# A helical minibinder on a ubiquitin-conjugating enzyme

The starting design is an 85-residue minibinder that lays two helices against a putative eukaryotic ubiquitin-conjugating enzyme E2. No experimental measurements are used here: all structures and binding effects are computational predictions.

Target: MANIARELLKKQFIELTRDHNAGFSVGLVDESNFFEWNVCFEGPKNTLYEGGIYNATLSFPSDFPNHPPQMKFTQEMWHPNVFPDGRVCISILHPPGVDIYNEQEKPEERWRPIWSVEGILVSVISMLNEPNLESPANVDAAVQLKNNIHEYKSKVRALARMC

Starting design: SAGDTPEQRARKLAKLRIVAKYVIRKIERGEPPEDYAVQMRQIRARLHSSLGYPEDHEVMRKYRAAAAGTAGELKAFLEELLELQ

Co-folded model of the target and the binder:
Amino acid sequence: MANIARELLKKQFIELTRDHNAGFSVGLVDESNFFEWNVCFEGPKNTLYEGGIYNATLSFPSDFPNHPPQMKFTQEMWHPNVFPDGRVCISILHPPGVDIYNEQEKPEERWRPIWSVEGILVSVISMLNEPNLESPANVDAAVQLKNNIHEYKSKVRALARMC
Amino acid sequence: SAGDTPEQRARKLAKLRIVAKYVIRKIERGEPPEDYAVQMRQIRARLHSSLGYPEDHEVMRKYRAAAAGTAGELKAFLEELLELQ
Repeated sequence: MANIARELLKKQFIELTRDHNAGFSVGLVDESNFFEWNVCFEGPKNTLYEGGIYNATLSFPSDFPNHPPQMKFTQEMWHPNVFPDGRVCISILHPPGVDIYNEQEKPEERWRPIWSVEGILVSVISMLNEPNLESPANVDAAVQLKNNIHEYKSKVRALARMC
Repeated sequence: SAGDTPEQRARKLAKLRIVAKYVIRKIERGEPPEDYAVQMRQIRARLHSSLGYPEDHEVMRKYRAAAAGTAGELKAFLEELLELQ
């Protein structure tokens, strides 16, 4: 299980570090450990995140790709789908199966072994501009976005400038 | 590397600049070297493995000197990387 996961992760890491899109840079947190990645990306143009530079870790399970990685921002984020501690909460990073606490989420929207790490990163960057308010990881951010969008935008922009 | 098109090289430089900017901001906030050590290793890999600078190239020698120097010296080197062509 771990040997298969390590070889798959090594292959995807090498592929992702080659000349691809210009959207993000990946590295290993520890050069001897392919199960812990570090990612840097710039906030997308024409979003509230423009001008920010973001860093996150990806922590992969020993049975990858059977279960998804955990992705965690290493700096303060203000977003309905990012927990206060930085953990990213989107459907493709949820374990396979039905979540009785989130009936809006369909099983086919959750983690599937065919997802590439590049696909995860594209999805997370897309999430920044398309928050899901139906089952928020950060209720305070979701409530602020719904009820006081000017304060929401101001806080997001202030954090982007500090990054 | 030697086989890159101008477009491929531009994309590799863009990725280098992302990480360099991140470290510059950490330095400006007075954060300790431990907090950006991972990103410094990414910068090294971007210079050596991605852009193809051999270990004896001037840029790699400057990298090693900057990484061993003061935060101000490191920042100055990283700012030079933002203009690398």

The binder's helix 1 runs from the target's D19–F24 loop, across strand residues C40, E42 and I53, to the target's C-terminus at C163. Helix 2 lies along the target's S25–V29 stretch and reaches target E31, N38 and N55.

Each variant edits the template, meaning the best design so far, and is compared with it. Edits always refer to binder residues.

## The target's D19–F24 loop and the neighbouring strands

In helix 1, R11 rests against target N21 and A22. In helix 2, V38 touches target V29 and N38. Should R11Y with V38Y be avoided?

Result: Yes, predicted binding drops sharply, and the starting design remains the template. The variant has no reliable placement on the target. Losing arginine's charge or crowding a ring into valine's space could be responsible, but the pair cannot separate these explanations.

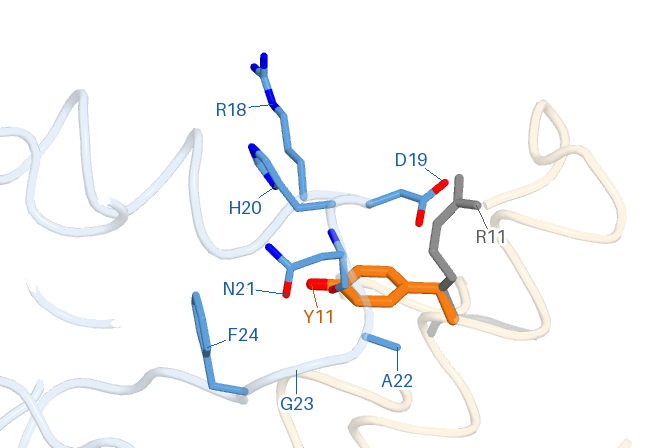
R11Y near target N21 and A22, overlaid on the earlier pose, with the old side chain gray, the new one orange and target residues blue. In every panel, a dashed line is a polar contact in that particular model; the discussion ignores those that don't recur across predictions.

K12, in helix 1, leans on target D19. Would K12Y strengthen the binder's grip?

Result: Yes, modelled binding improves, and K12Y enters the template. Y12 touches both R18 and D19 of the target, while binder R11 loses contact with target N21. The broad ring may cover this edge of the site better in the present setting.

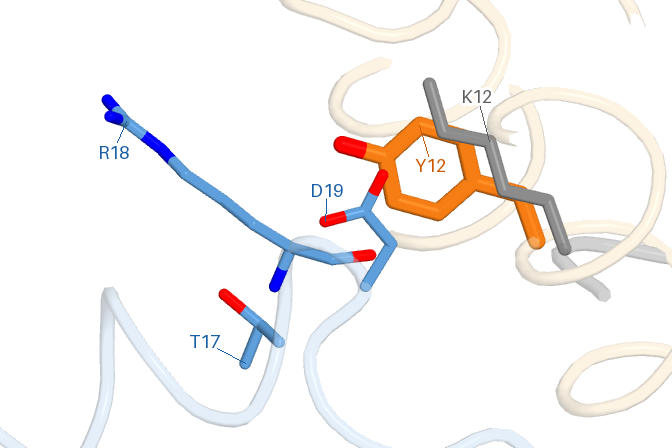
K12Y beside target T17, R18 and D19.

K15, in helix 1, hydrogen-bonds to the backbone of target L16 and N21. R41, in helix 2, bonds to the backbone of target V29 and touches target E31. Before K15Y and R41K go on the order sheet, do they hurt binding?

Result: Yes, predicted binding suffers badly, and neither is kept. No dependable pose emerges. Tyrosine may be too bulky beside the loop, or lysine may fail to reproduce arginine's backbone bond despite sharing its charge.

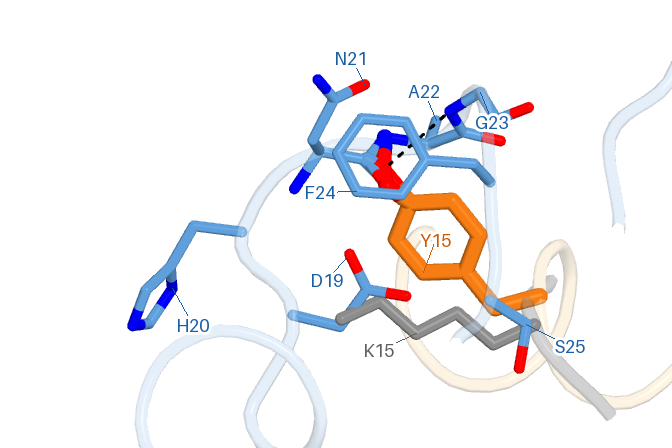
K15Y beside the target's D19–S25 stretch.

## The target's S25 strand and the binder positions around it

R29, in helix 1, hydrogen-bonds to the backbone of target M162. R46, in helix 2, bonds to target S25 and the backbone of target V26. Should R29Q with R46H be avoided?

Result: No, the pair boosts predicted binding, and both join the template. Q29 keeps the bond to target M162, and H46 keeps the one to target S25, though not V26. Binder K15 gains contact with target S25 and binder Q42 bonds to that serine's backbone, while binder Q39 loses a bond to target N38. Shorter polar side chains seem sufficient here, though neither edit can claim the gain alone.

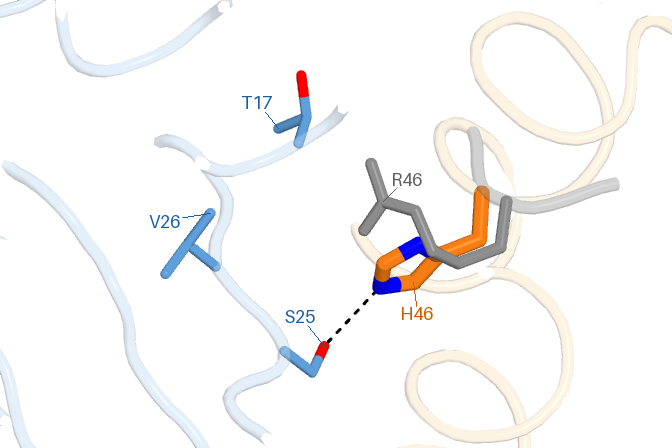
R46H with target T17, S25 and V26.

In helix 2, Q39 hydrogen-bonds to target N55. Q42 bonds to target N38 and to both side chain and backbone of target S25, while lying over target V26 and G27. Would Q39L with Q42H tighten the grip?

Result: No, the predicted grip is far weaker, so the template stands. The model finds no convincing pose. Glutamine's amide can donate and accept hydrogen bonds at once. Leucine does neither, and histidine may hold its polar atoms in the wrong places.

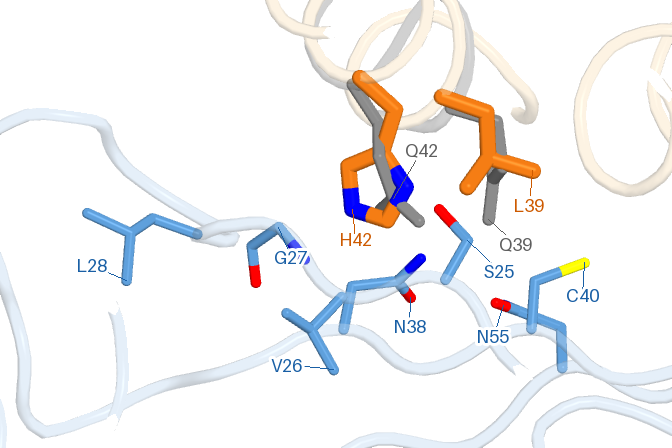
Q42H and Q39L facing target S25, G27, N38 and N55.

Neither K26 in helix 1 nor S49 in helix 2 makes lasting contact with the target. Before K26L and S49V are ordered, do they hurt binding?

Result: No, they help predicted binding greatly, and both are carried forward. Neither new residue holds a contact with the target, and binder Y12 loses its packing on target R18, so contacts do not explain the gain. The more hydrophobic side chains might steady the binder's own fold.

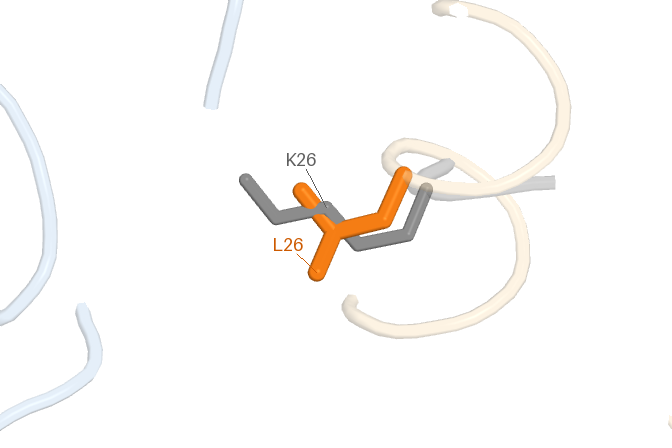
K26L, with no target residue close enough to be drawn.

D4, in the binder's N-terminal loop, has no regular partner on the target, whereas Q42 bonds to target S25 and N38. Should D4R with Q42V be avoided?

Result: Yes, computed binding falls steeply, and both are discarded. R4 finds no partner, and V42 keeps only a contact with target G27. Binder Q39 switches its bond from target N55 to N38, and binder Q29 adds packing on target M162. Losing Q42's hydrogen bonds is the likelier cause, although that edit is not isolated.

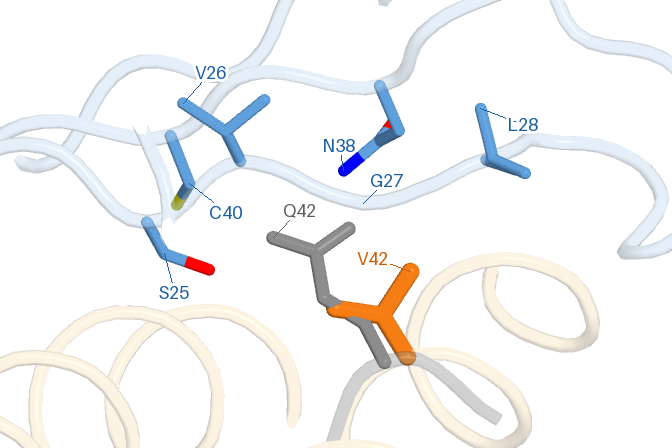
Q42V over target S25, G27 and N38.

D4 still lacks a steady target contact, and Q39 in helix 2 bonds to target N55. Would D4E with Q39R strengthen the grip?

Result: No, it weakens greatly in the prediction, and the template is unchanged. The variant cannot be placed with confidence. D4E is a mild change outside the interface, so suspicion falls on R39, whose long, charged side chain may fit poorly where a neutral amide sat.

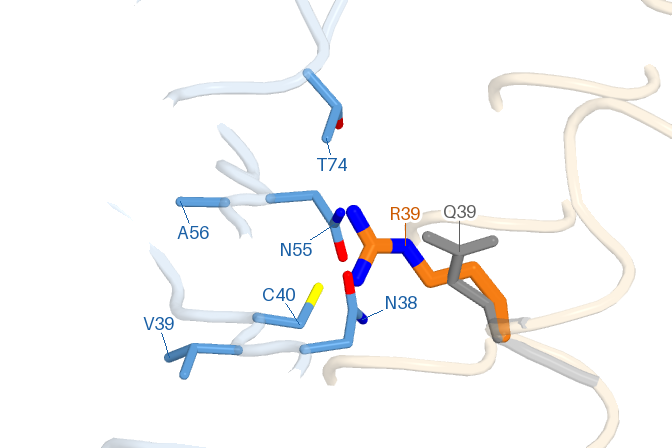
Q39R near target N38, C40 and N55, overlaid on the earlier pose.

## The flanks of the strand face

A45, in helix 2, does not consistently touch the target. Before A45R goes on the order sheet, does it hurt binding?

Result: Yes, predicted binding suffers, and alanine stays. Yet R45 forms a salt bridge with target E31 and touches target F13, and binder Y12 regains target R18. These contacts do not explain the decline. An exposed salt bridge may simply not repay the cost of restraining arginine and stripping away its water.

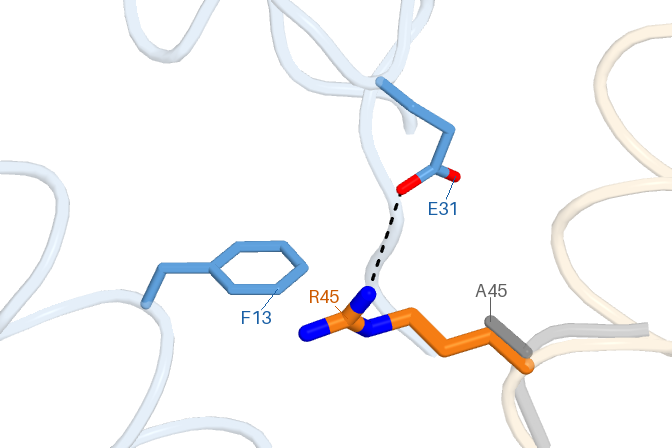
A45R with target F13 and E31.

In helix 2, R41 bonds to the backbone of target V29, and Q42 to target S25 and N38. Should R41M with Q42M be avoided?

Result: Yes, modelled binding drops a long way, and neither is retained. M41 only grazes target L28 and V29. M42 lies against target S25, V26, G27 and N38 without hydrogen bonds, and binder K15 loses target A22 and S25. Covering this polar surface seems a poor substitute for bonding to it.

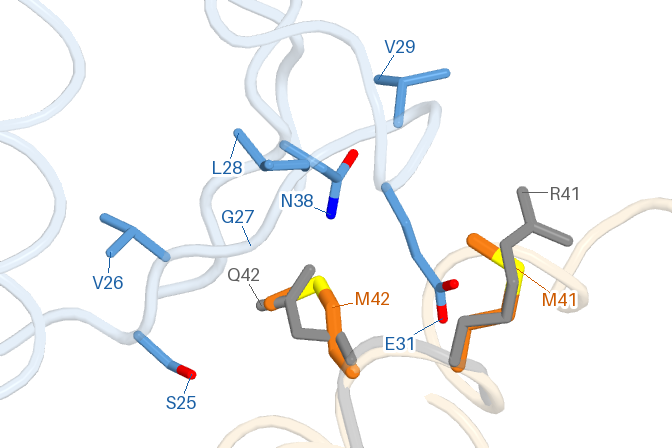
Q42M and R41M along the target's S25–V29 stretch, with target E31 and N38.

K21, in helix 1, forms a salt bridge with target E42 and rests on target I53. Q39 bonds to target N55. Would K21R with Q39I improve the grip?

Result: No, the expected grip is much weaker, and the template holds. R21 keeps the salt bridge but loses target I53, and I39 merely brushes target N38 and N55. Binder R25 gains a backbone bond to target C163, while binder K15 loses target S25. All three replacements of Q39 so far accompany large losses, suggesting its amide matters, although each comes with another edit.

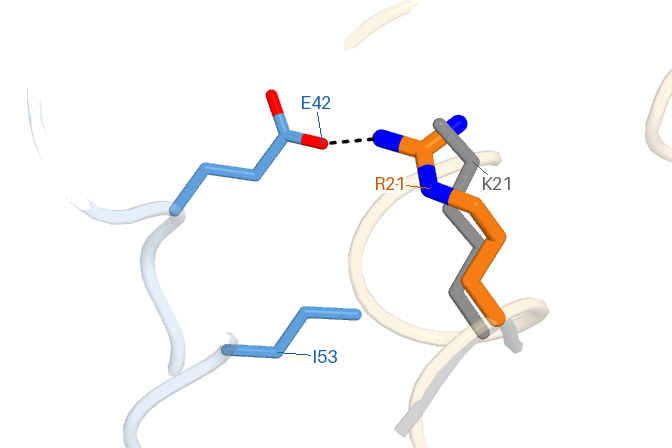
K21R beside target E42 and I53.

## Along the binder's helix 1

Y12 now only skims target T17 and R18, and V59, in helix 3, has no lasting target contact. Before Y12K and V59I are ordered, do they hurt binding?

Result: Yes, predicted binding suffers severely, so both are rejected. No trustworthy pose remains, and the old contacts offer little explanation. Lysine at 12 is compatible with the starting pose, so isoleucine's extra carbon may be disturbing the binder's own packing.

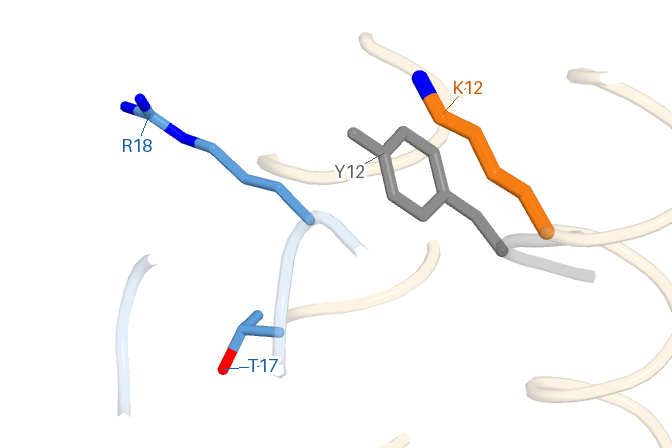
Y12K near target T17 and R18.

R25 bonds to the backbone of target G51 and lies against target I53 and C163. Q29, a turn further along, bonds to the backbone of target M162. Should R25F with Q29M be avoided?

Result: Yes, computed binding drops, and the template keeps its polar residues. F25 touches only target C163, and M29 has no steady partner. Exposed backbone carbonyls probably favor hydrogen-bond donors, which neither new side chain provides.

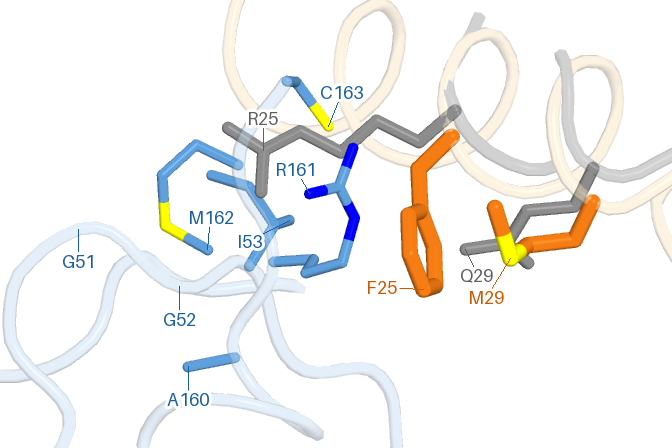
R25F and Q29M near target G51, I53, M162 and C163.

Midway along the helix, I18 sits on target C40, F41 and E42, and Y22 on target C40, I53 and N55. Would I18N with Y22T strengthen the grip?

Result: No, the predicted grip weakens drastically, and neither is adopted. The binder has no credible pose. These more polar replacements, one much smaller than the original, probably leave the hydrophobic patch around target C40 and I53 poorly covered.

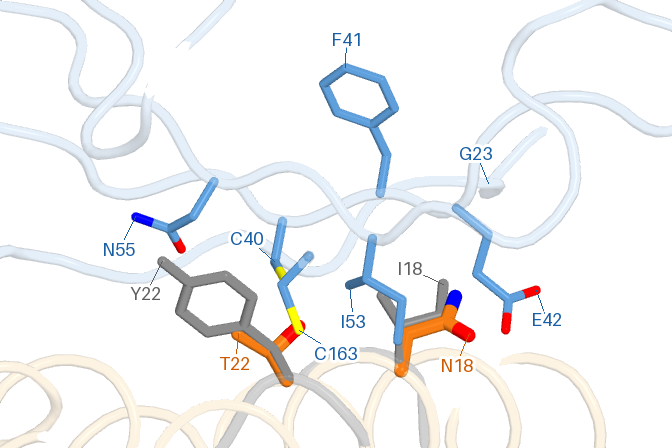
Y22T and I18N over target C40, F41, E42 and I53, overlaid on the earlier pose.

Y12 lightly touches target T17 and R18. K15 bonds to the backbone of target L16 and contacts target A22, F24 and S25. Before Y12K and K15A go on the order sheet, do they hurt binding?

Result: No, they actually help predicted binding, and both enter the template. K12 rests on target R18 and A15 on target H20. Binder R11 gains a salt bridge with target D19, and binder I18 reaches target F24. Alanine may give the loop room to settle closer. Lysine is evidently acceptable at 12 in this setting, which adds to the suspicion of V59I earlier.

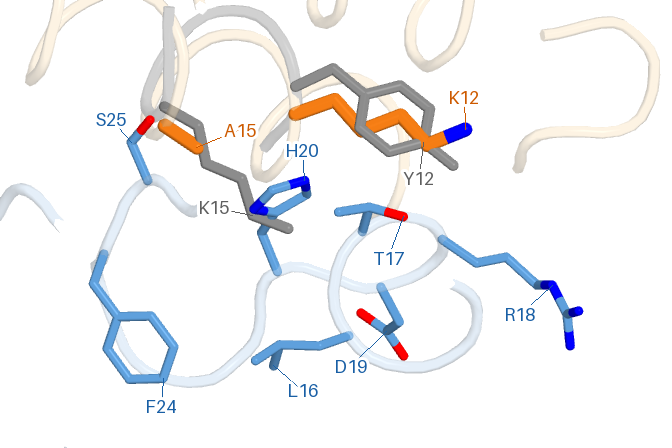
K15A and Y12K beside target R18, D19, H20 and F24.

R11 now forms a salt bridge with target D19, hydrogen-bonds to target N21 and touches target H20. Should R11E be avoided?

Result: Yes, predicted binding plunges, and arginine stays. The variant has no reliable pose. This single edit puts a negative charge where arginine paired with an aspartate, likely turning attraction into repulsion.

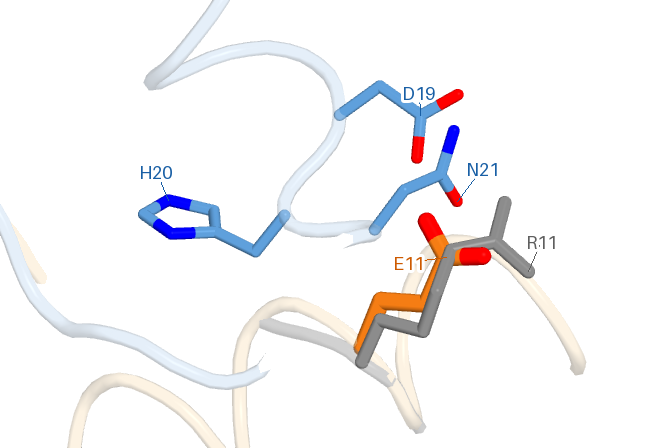
R11E near target D19, H20 and N21, overlaid on the earlier pose.

## The whole interface

The best design carries K15A, K26L, R29Q, R46H and S49V, with position 12 back at lysine. It is predicted to bind far better than the start, with a confidently modelled interface.

Final design: SAGDTPEQRARKLAALRIVAKYVIRLIEQGEPPEDYAVQMRQIRAHLHVSLGYPEDHEVMRKYRAAAAGTAGELKAFLEELLELQ

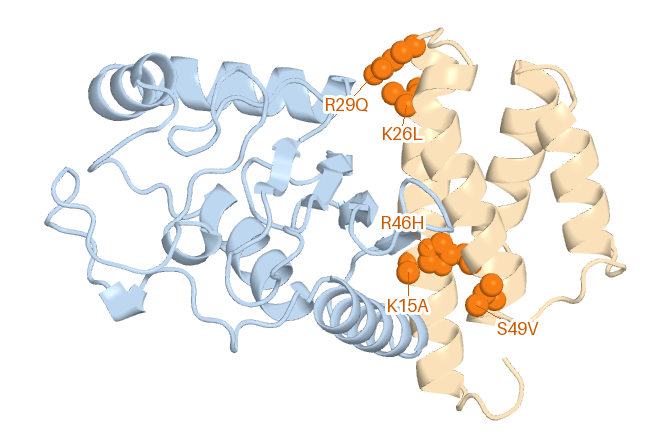
The final complex, with the target pale blue, the binder pale orange and side chains that differ from the start as orange spheres.

The predictions favor a hydrophobic centre with polar anchors around it. Binder I18, V19 and Y22 cover the patch around target C40, and binder K21 pairs with target E42. At the target's D19–H20 loop, they favor arginine at binder position 11 and, alongside K12, a small residue at 15. Near the target's C-terminus, they favor donors such as binder R25 and Q29 for the backbone.

In helix 2, the favored residues are glutamines at 39 and 42 for target N55, S25 and N38, arginine at 41 for the backbone of target V29, and histidine at 46 for target S25. Away from the contacts, the hydrophobic pair L26 and V49 is favored.

The predictions argue against a negative charge at 11, arginine at 45, polar replacements for I18 and Y22, and hydrophobic replacements for the hydrogen-bonding anchors. Only the first two warnings rest on single edits; the others come from pairs.